Scientist: The target is D,D-heptose 1,7-bisphosphate phosphatase from Enterobacterales: MKNAIFIDRDGTINVDNHYVHNISEFYFIDNVINAMIELKKMNFFLIIVTNQSGIAQGLFTQKEFMSLTRWMISYLQLYCIHINAIYFCPHHLQGTVKQFRQNCLCRKPKPGMLLDAKKRFNINMDASYMVGDTANDMLAGQLAGIGTNVLVRSGKKNNKKS

The starting design is an 81-residue minibinder: DDDVIAEIDDDYFGIRMILYPTKNGIPIILLDYREDFEYSPEQLEYIIDILEREVERARRNGRDDSDPRVILERFRRRLRQ

Backbone model:
């Protein structure tokens, strides 16, 4: 079994500039890179879990999300930070893009992304962490059976419990 | 068991990204980091340019630049090997 850190992107890794989809809008939160280096030393499986409803709302495309993600992952690798997987939910019930307008299983606070990761990577959820900046992150972690849910405000803190 | 939606090979960083829907339709990106990947001098120069731009971007926006500054010096030293 593996122990994991599930980590939100917007408001946790990067500054929440609302529907961030290109490099010019993306800023790492102060000290988050140092925090991730320390988490890497602890031998955790690092999994990003992010709601990206801007795709459903036509504010940016899945291709644009992939391009930003490629840049972010390549940049983190320069610090020897290896993200193991990224889950994203492109859906919204009121989305203007029909393909992504749906009541899905994955949009946080639903635990679908976390439960898929548990099965796919054989994760010990009791020994794992969920880190996010919203109540939806905390509830998704609780519903998925994650042992420690950490609420952060700036992404600088490695709080184990909120 | 999945229909791959996209595959991206990043030759400069030795990363492969595979996007597919899971069995329940949940999008996932899997990442593969090449262990035997080594940077050429040309790639090191490119990385240095990226990091110099990130230092400048942080300064222009009044943000802390210490992370990119520290790693930039490390890559500059590697280029001189």
């Amino acid at each position: 079994m593996k122990n994991a850190i599930f980590i939100d992107r917007d408001g946790t890794i990067n500054v929440d500039n609302h529907y961030v989809h290109n490099i010019s809008e993306f800023y790492f939160i102060d000290n988050v890179i140092n925090a991730m280096i320390e988490l890497k030393k602890m031998n955790f499986f690092l999994i990003i879990v992010t709601n990206q409803s801007g795709i459903a709302q036509g504010l940016f495309t899945q291709k644009e999300f992939m391009s930003l993600t490629r840049w972010m992952i390549s940049y983190l690798q320069l610090y020897c930070i290896h993200i193991n997987a990224i889950y994203f939910c492109p859906h919204h019930l009121q989305g203007t893009v029909k393909q992504f307008r749906q009541n899905c299983l994955c949009r946080k606070p639903k635990p679908g992304m976390l439960l898929d990761a548990k099965k796919r990577f054989n994760i010990n959820m009791d020994a794992s962490y969920m880190v996010g900046d919203t109540a939806n992150d905390m509830l998704a972690g609780q519903l998925a059976g994650i042992g420690t849910n950490v609420l952060v405000r700036s992404g600088k803190k490695n709080n184990k419990k909120s | 068991d999945d229909d791959v939606i996209a595959e991206i090979d990043d030759d400069y960083f030795g990363i492969r990204m595979i996007l597919y829907p899971t069995k329940n339709g949940i999008p996932i990106i899997l990442l593969d980091y090449r262990e035997d990947f080594e940077y050429s001098p040309e790639q090191l120069e490119y990385i240095i340019d990226i990091l110099e731009r990130e230092v400048e971007r942080a300064r222009r926006n009044g943000r802390d630049d210490s992370d990119p500054r520290v790693i930039l010096e490390r890559f500059r030293r590697r280029l001189r090997q």

How does it sit?

Colleague: Every structure and binding outcome here is computed, with nothing measured. The binder's third strand pairs with the target's strand at I86 and F88. Its sheet covers target M66, R70 and I73, while its helices meet target Y27, Y75, L78 and Y79.

Scientist: Is L19A+F75V likely to hurt the interaction?

Colleague: No, predicted binding stays about the same. Binder A19 keeps target M66 but no longer reaches Q62 or F88, and binder V75 only grazes target L78. New contacts from binder I5 and A6 may compensate. The starting design remains the current lead.

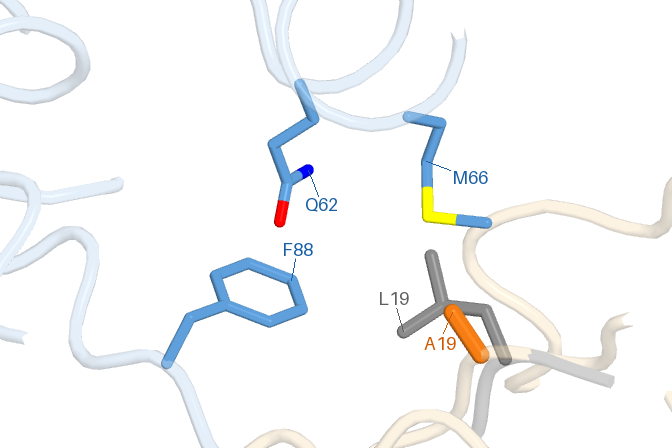
L19A near target Q62, M66 and F88, with the old side chain gray, the new one orange and target residues blue. Only one of the repeated predictions is pictured each time, with dashes for its possible hydrogen bonds; the text follows the consensus of the predictions, so the two can differ.

Scientist: Would I5F+L31F+E54I+D67G hold the target more firmly?

Colleague: No, less firmly in the prediction. Binder F31 adds target A85, but G67 loses target Y79, and the salt bridge from binder D10 to target R70 disappears. Those losses may outweigh the gain.

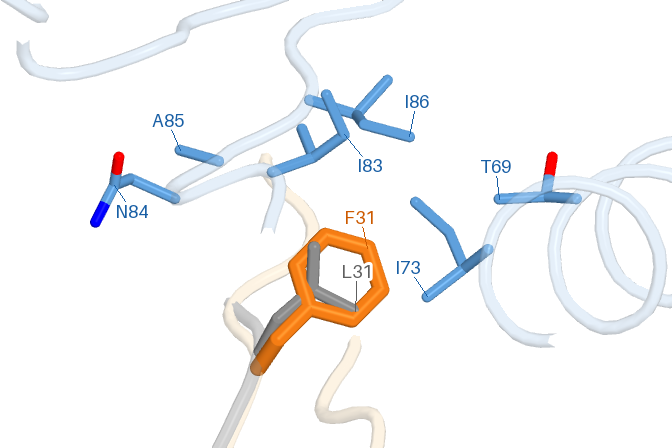
L31F beside target I73, I83, A85 and I86.

Scientist: How does F13R+L19I+I26P+I50T alter recognition?

Colleague: Predicted recognition worsens sharply. The mutant has no reliable placement, so contacts cannot explain it. Proline lacks a backbone NH and could distort the strand where binder I26 meets target Y87 and M113, but that is conjecture.

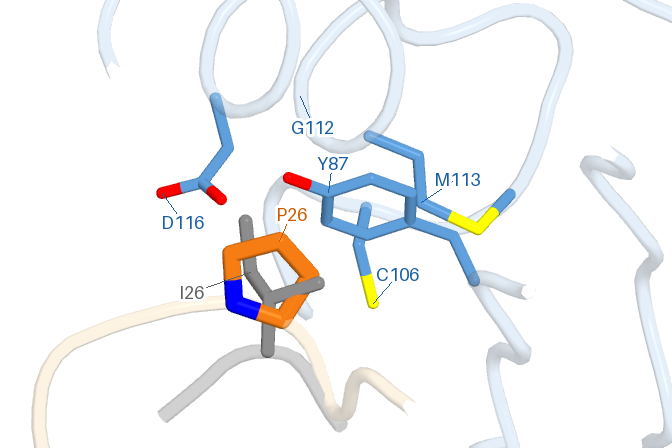
I26P with target Y87, C106, G112 and M113.

Scientist: Would you keep D11E+P27L+I29V+L30E or drop it?

Colleague: Keep it; predicted binding improves, and it becomes the current lead. Binder L27 and V29 preserve the backbone hydrogen bonds to target F88 and I86. Binder E30 gives up target F121, and E11 makes no lasting contact. Leucine may suit a strand better than proline, but the contacts show no clear cause.

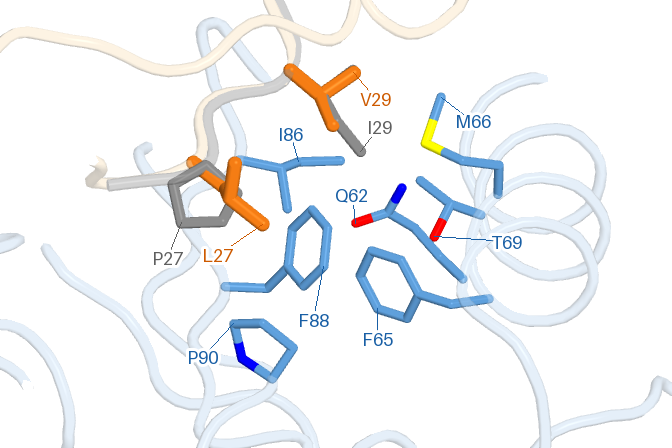
I29V and P27L near target M66, I86, F88 and P90.

Scientist: Does I28V+L31I hurt the interaction?

Colleague: No, it is predicted to help, and this mutant becomes the current lead. Binder V28 keeps target Y87 while releasing A85 and F121. Binder I31 retains its hydrophobic neighbors, picks up target A85 and forms a backbone hydrogen bond with target N84. Extended strand pairing plausibly helps, though neither mutation appears alone.

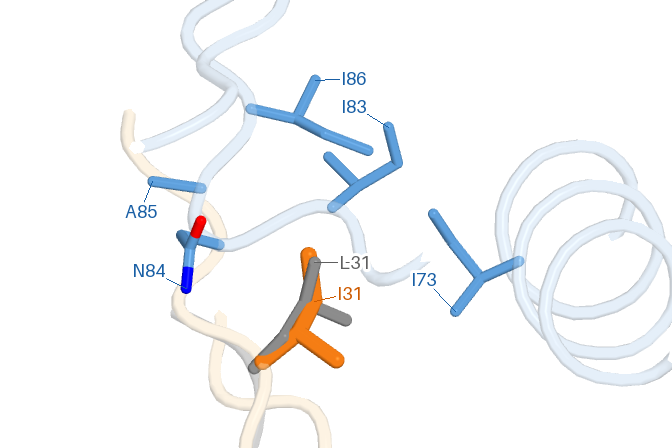
L31I among target I73, I83, N84, A85 and I86.

Scientist: Would I5V+G14E+I26L+Y39H give a firmer hold?

Colleague: No, the modeled hold is far weaker. Binder L26 trades target Y87 for D116, a poorer partner for a nonpolar side chain. Binder E14 and H39 lose faint contacts with target Q77. Any of these could contribute.

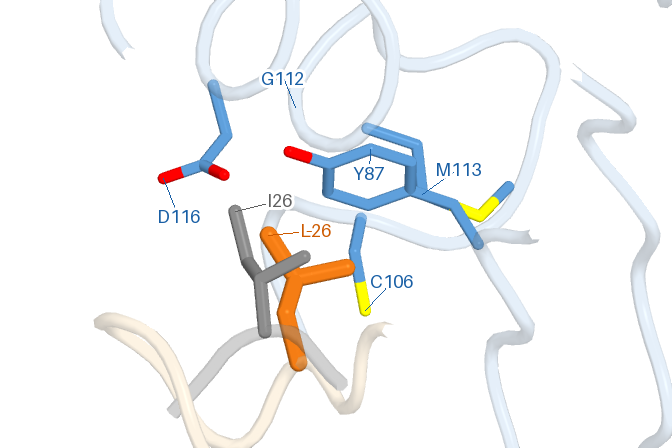
I26L near target Y87, M113 and D116.

Scientist: What does A6E+D67N do to recognition?

Colleague: Predicted recognition is essentially unchanged, so the current lead stays. Binder E6 gains a salt bridge with target K63, and N67 adds a hydrogen bond to target N34 while keeping I33 and Y79. Exposed polar pairs compete with water, which may explain the lack of benefit.

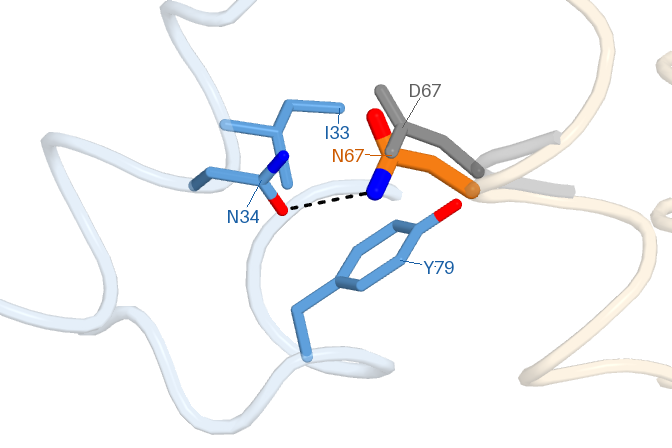
D67N beside target I33, N34 and Y79.

Scientist: Keep or drop D10E+L27F+V29R+D67G?

Colleague: Drop it; predicted binding suffers badly, and no trustworthy complex emerges. Binder V29 lies against target M66 and F88, where arginine would bring charge and bulk into a hydrophobic patch. That makes it a suspect, without clearing the other mutations.

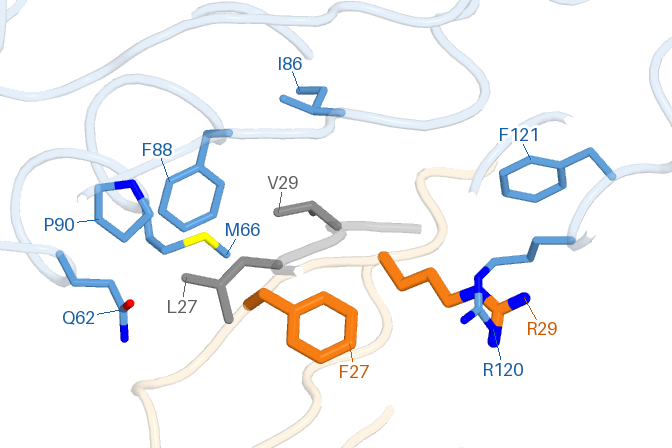
L27F and V29R laid onto the earlier design's pose, near target M66, I86, F88 and P90.

Scientist: Is V29I+R34D+D49E+D67N likely to hurt?

Colleague: No, the predicted interaction stays about level, and the current lead stands. Binder I29 adds side-chain contact with target I86, N67 keeps the old contacts, and D34 and E49 make no lasting ones. Position 29 seems to accept valine or isoleucine.

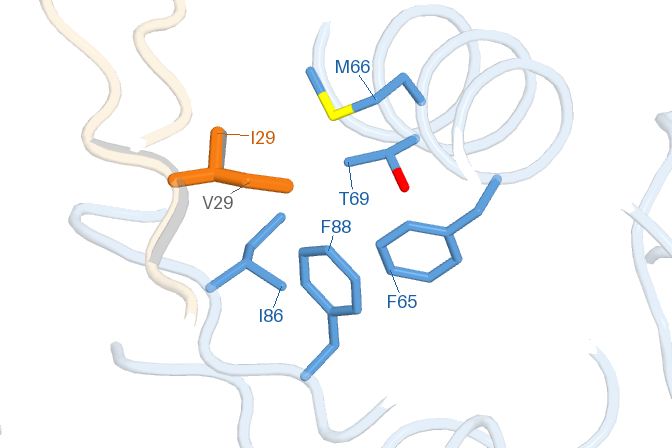
V29I against target M66, I86 and F88.

Scientist: Would M17L+D67N grip more firmly?

Colleague: No, the computed grip is weaker. Binder L17 still meets target T69 and R70, but N67 leaves target I33 and Y79, and binder Y20 loses target R120. Earlier mutants tolerate D67N, so the shift may depend on this combination.

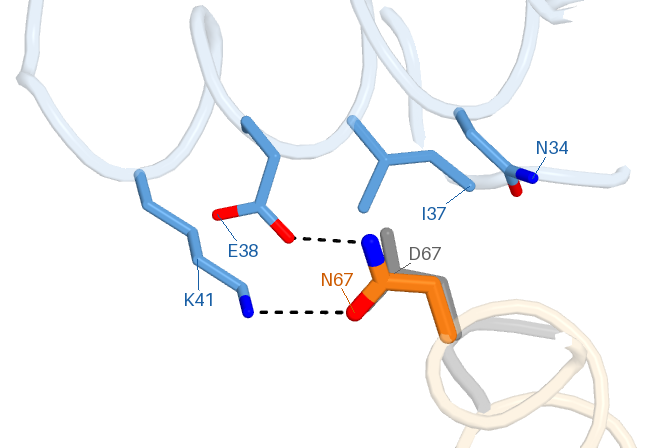
D67N near target N34 and I37, with the old binder laid onto the new pose.

Scientist: How does D67N+I71A change recognition?

Colleague: It worsens in the prediction. Both new residues touch target Y79, but binder N67 loses its backbone hydrogen bond there, and binder I31 loses target I73 and its pairing with N84. The smaller alanine may let the binder settle differently.

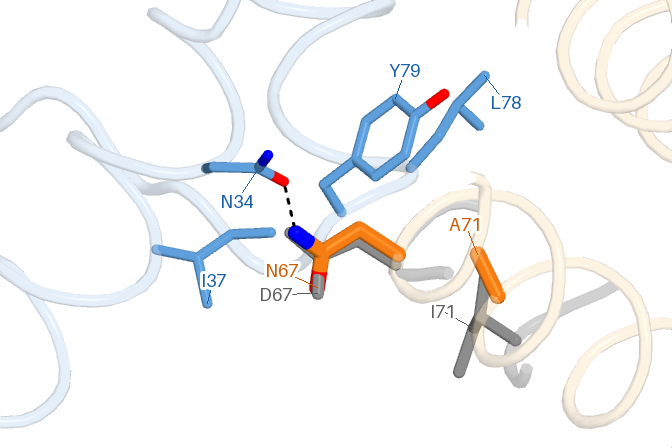
D67N and I71A near target N34, I37 and Y79, with the old binder laid onto the new pose.

Scientist: Would you keep D10S+L19A+I26F+D67L?

Colleague: Drop it; predicted binding falls steeply. Binder S10, short and uncharged, loses the salt bridge to target R70. Binder A19 loses target Q62 and F88, and L67 loses the backbone hydrogen bond to target Y79. Binder F26 keeps its neighbors and adds target D116, so the damage may be cumulative.

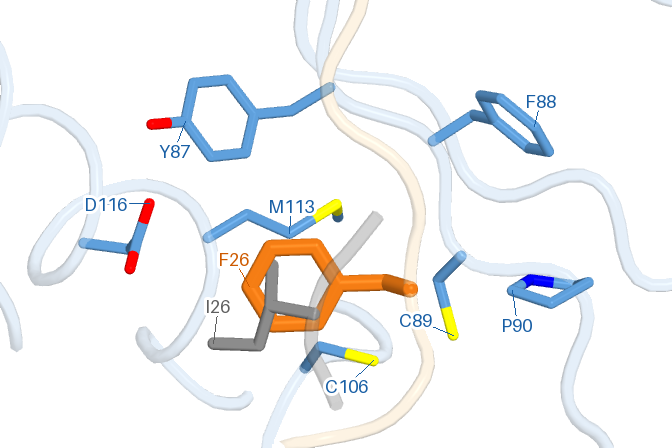
I26F among target Y87, C106, M113 and D116.

Scientist: Should T22R+D67V hurt the interaction?

Colleague: Yes, it is predicted to. Binder R22 forms a salt bridge with target D116 but comes close to the like-charged R120, and binder I26 loses target C106 and M113. Binder V67 still touches target I33 and Y79, without the backbone hydrogen bond. The new charge pair apparently cannot offset this.

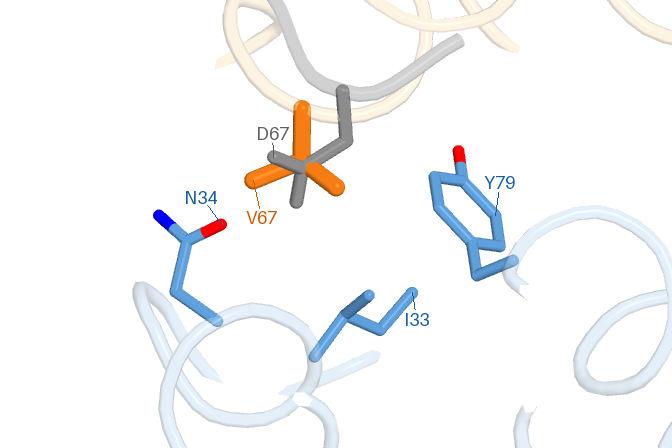
D67V beside target I33, N34 and Y79.

Scientist: Would M17L+N24D hold on more firmly?

Colleague: No, about as firmly in the model, so the current lead stays. Binder L17 adds target M66 to T69 and R70, while D24 makes no lasting contact. Leucine thus seems tolerable at 17. Binder I31 loses its bond to target N84 here too, so that bond appears dispensable.

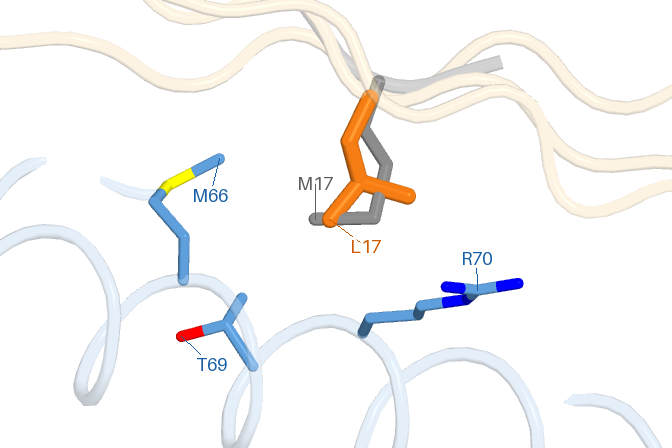
M17L against target M66, T69 and R70.

Scientist: How does L19M+Y33F+L51Y+R57W affect recognition?

Colleague: Predicted recognition is much worse. Binder F33 lacks the hydroxyl that bonds to the backbone of target I83, and W57 loses arginine's hydrogen bonds to the backbone of target I23 and F26. Binder M19 loses target Q62, while Y51 adds target Y79. The missing polar anchors are a plausible cause.

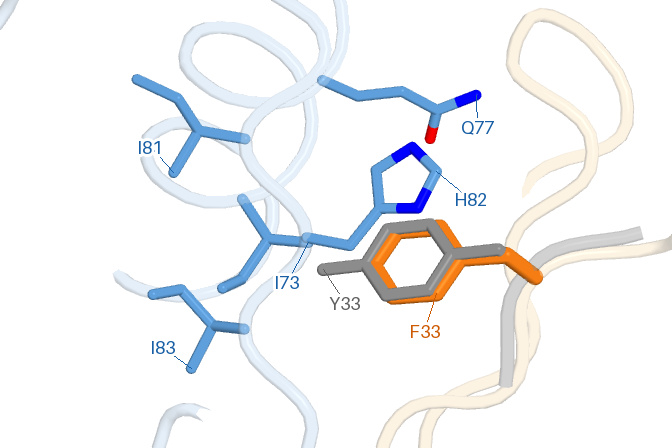
Y33F beside target I73, Q77, H82 and I83.

Scientist: Which design comes out best overall?

Colleague: The one carrying D11E+P27L+I28V+I29V+L30E+L31I, with a confidently modeled interface and better predicted binding than the start: DDDVIAEIDDEYFGIRMILYPTKNGILVVEIDYREDFEYSPEQLEYIIDILEREVERARRNGRDDSDPRVILERFRRRLRQ

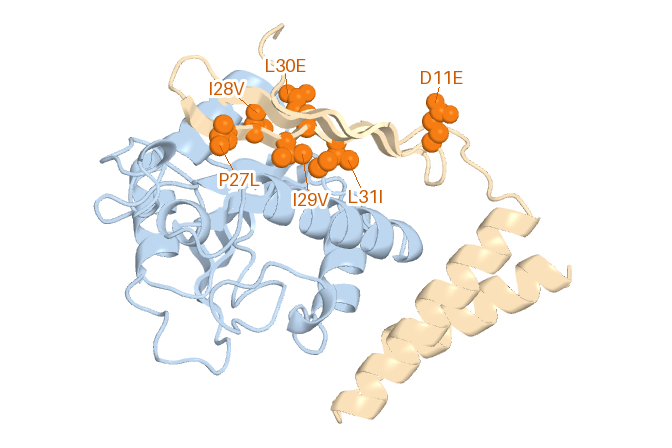
The final complex, with the target pale blue, the binder pale orange and side chains that differ from the start as orange spheres.

Scientist: What does this target want from a binder?

Colleague: The predictions favor a strand paired with target N84, I86 and F88, carrying medium-sized hydrophobic residues: leucine at binder 27, valine at 28, valine or isoleucine at 29, and isoleucine at 31. They also favor keeping binder I26 against target Y87 and M113, and I71 against target Y79.

Around that core, they favor polar anchors: binder D10 with target R70, Y33 and R57 with the target backbone, and aspartate at 67 beside target Y79, where asparagine is only sometimes tolerated. They disfavor proline at 26, arginine at 22 or 29, and glycine or hydrophobic residues at 67. Because the mutations come in groups, each single-position preference remains an inference.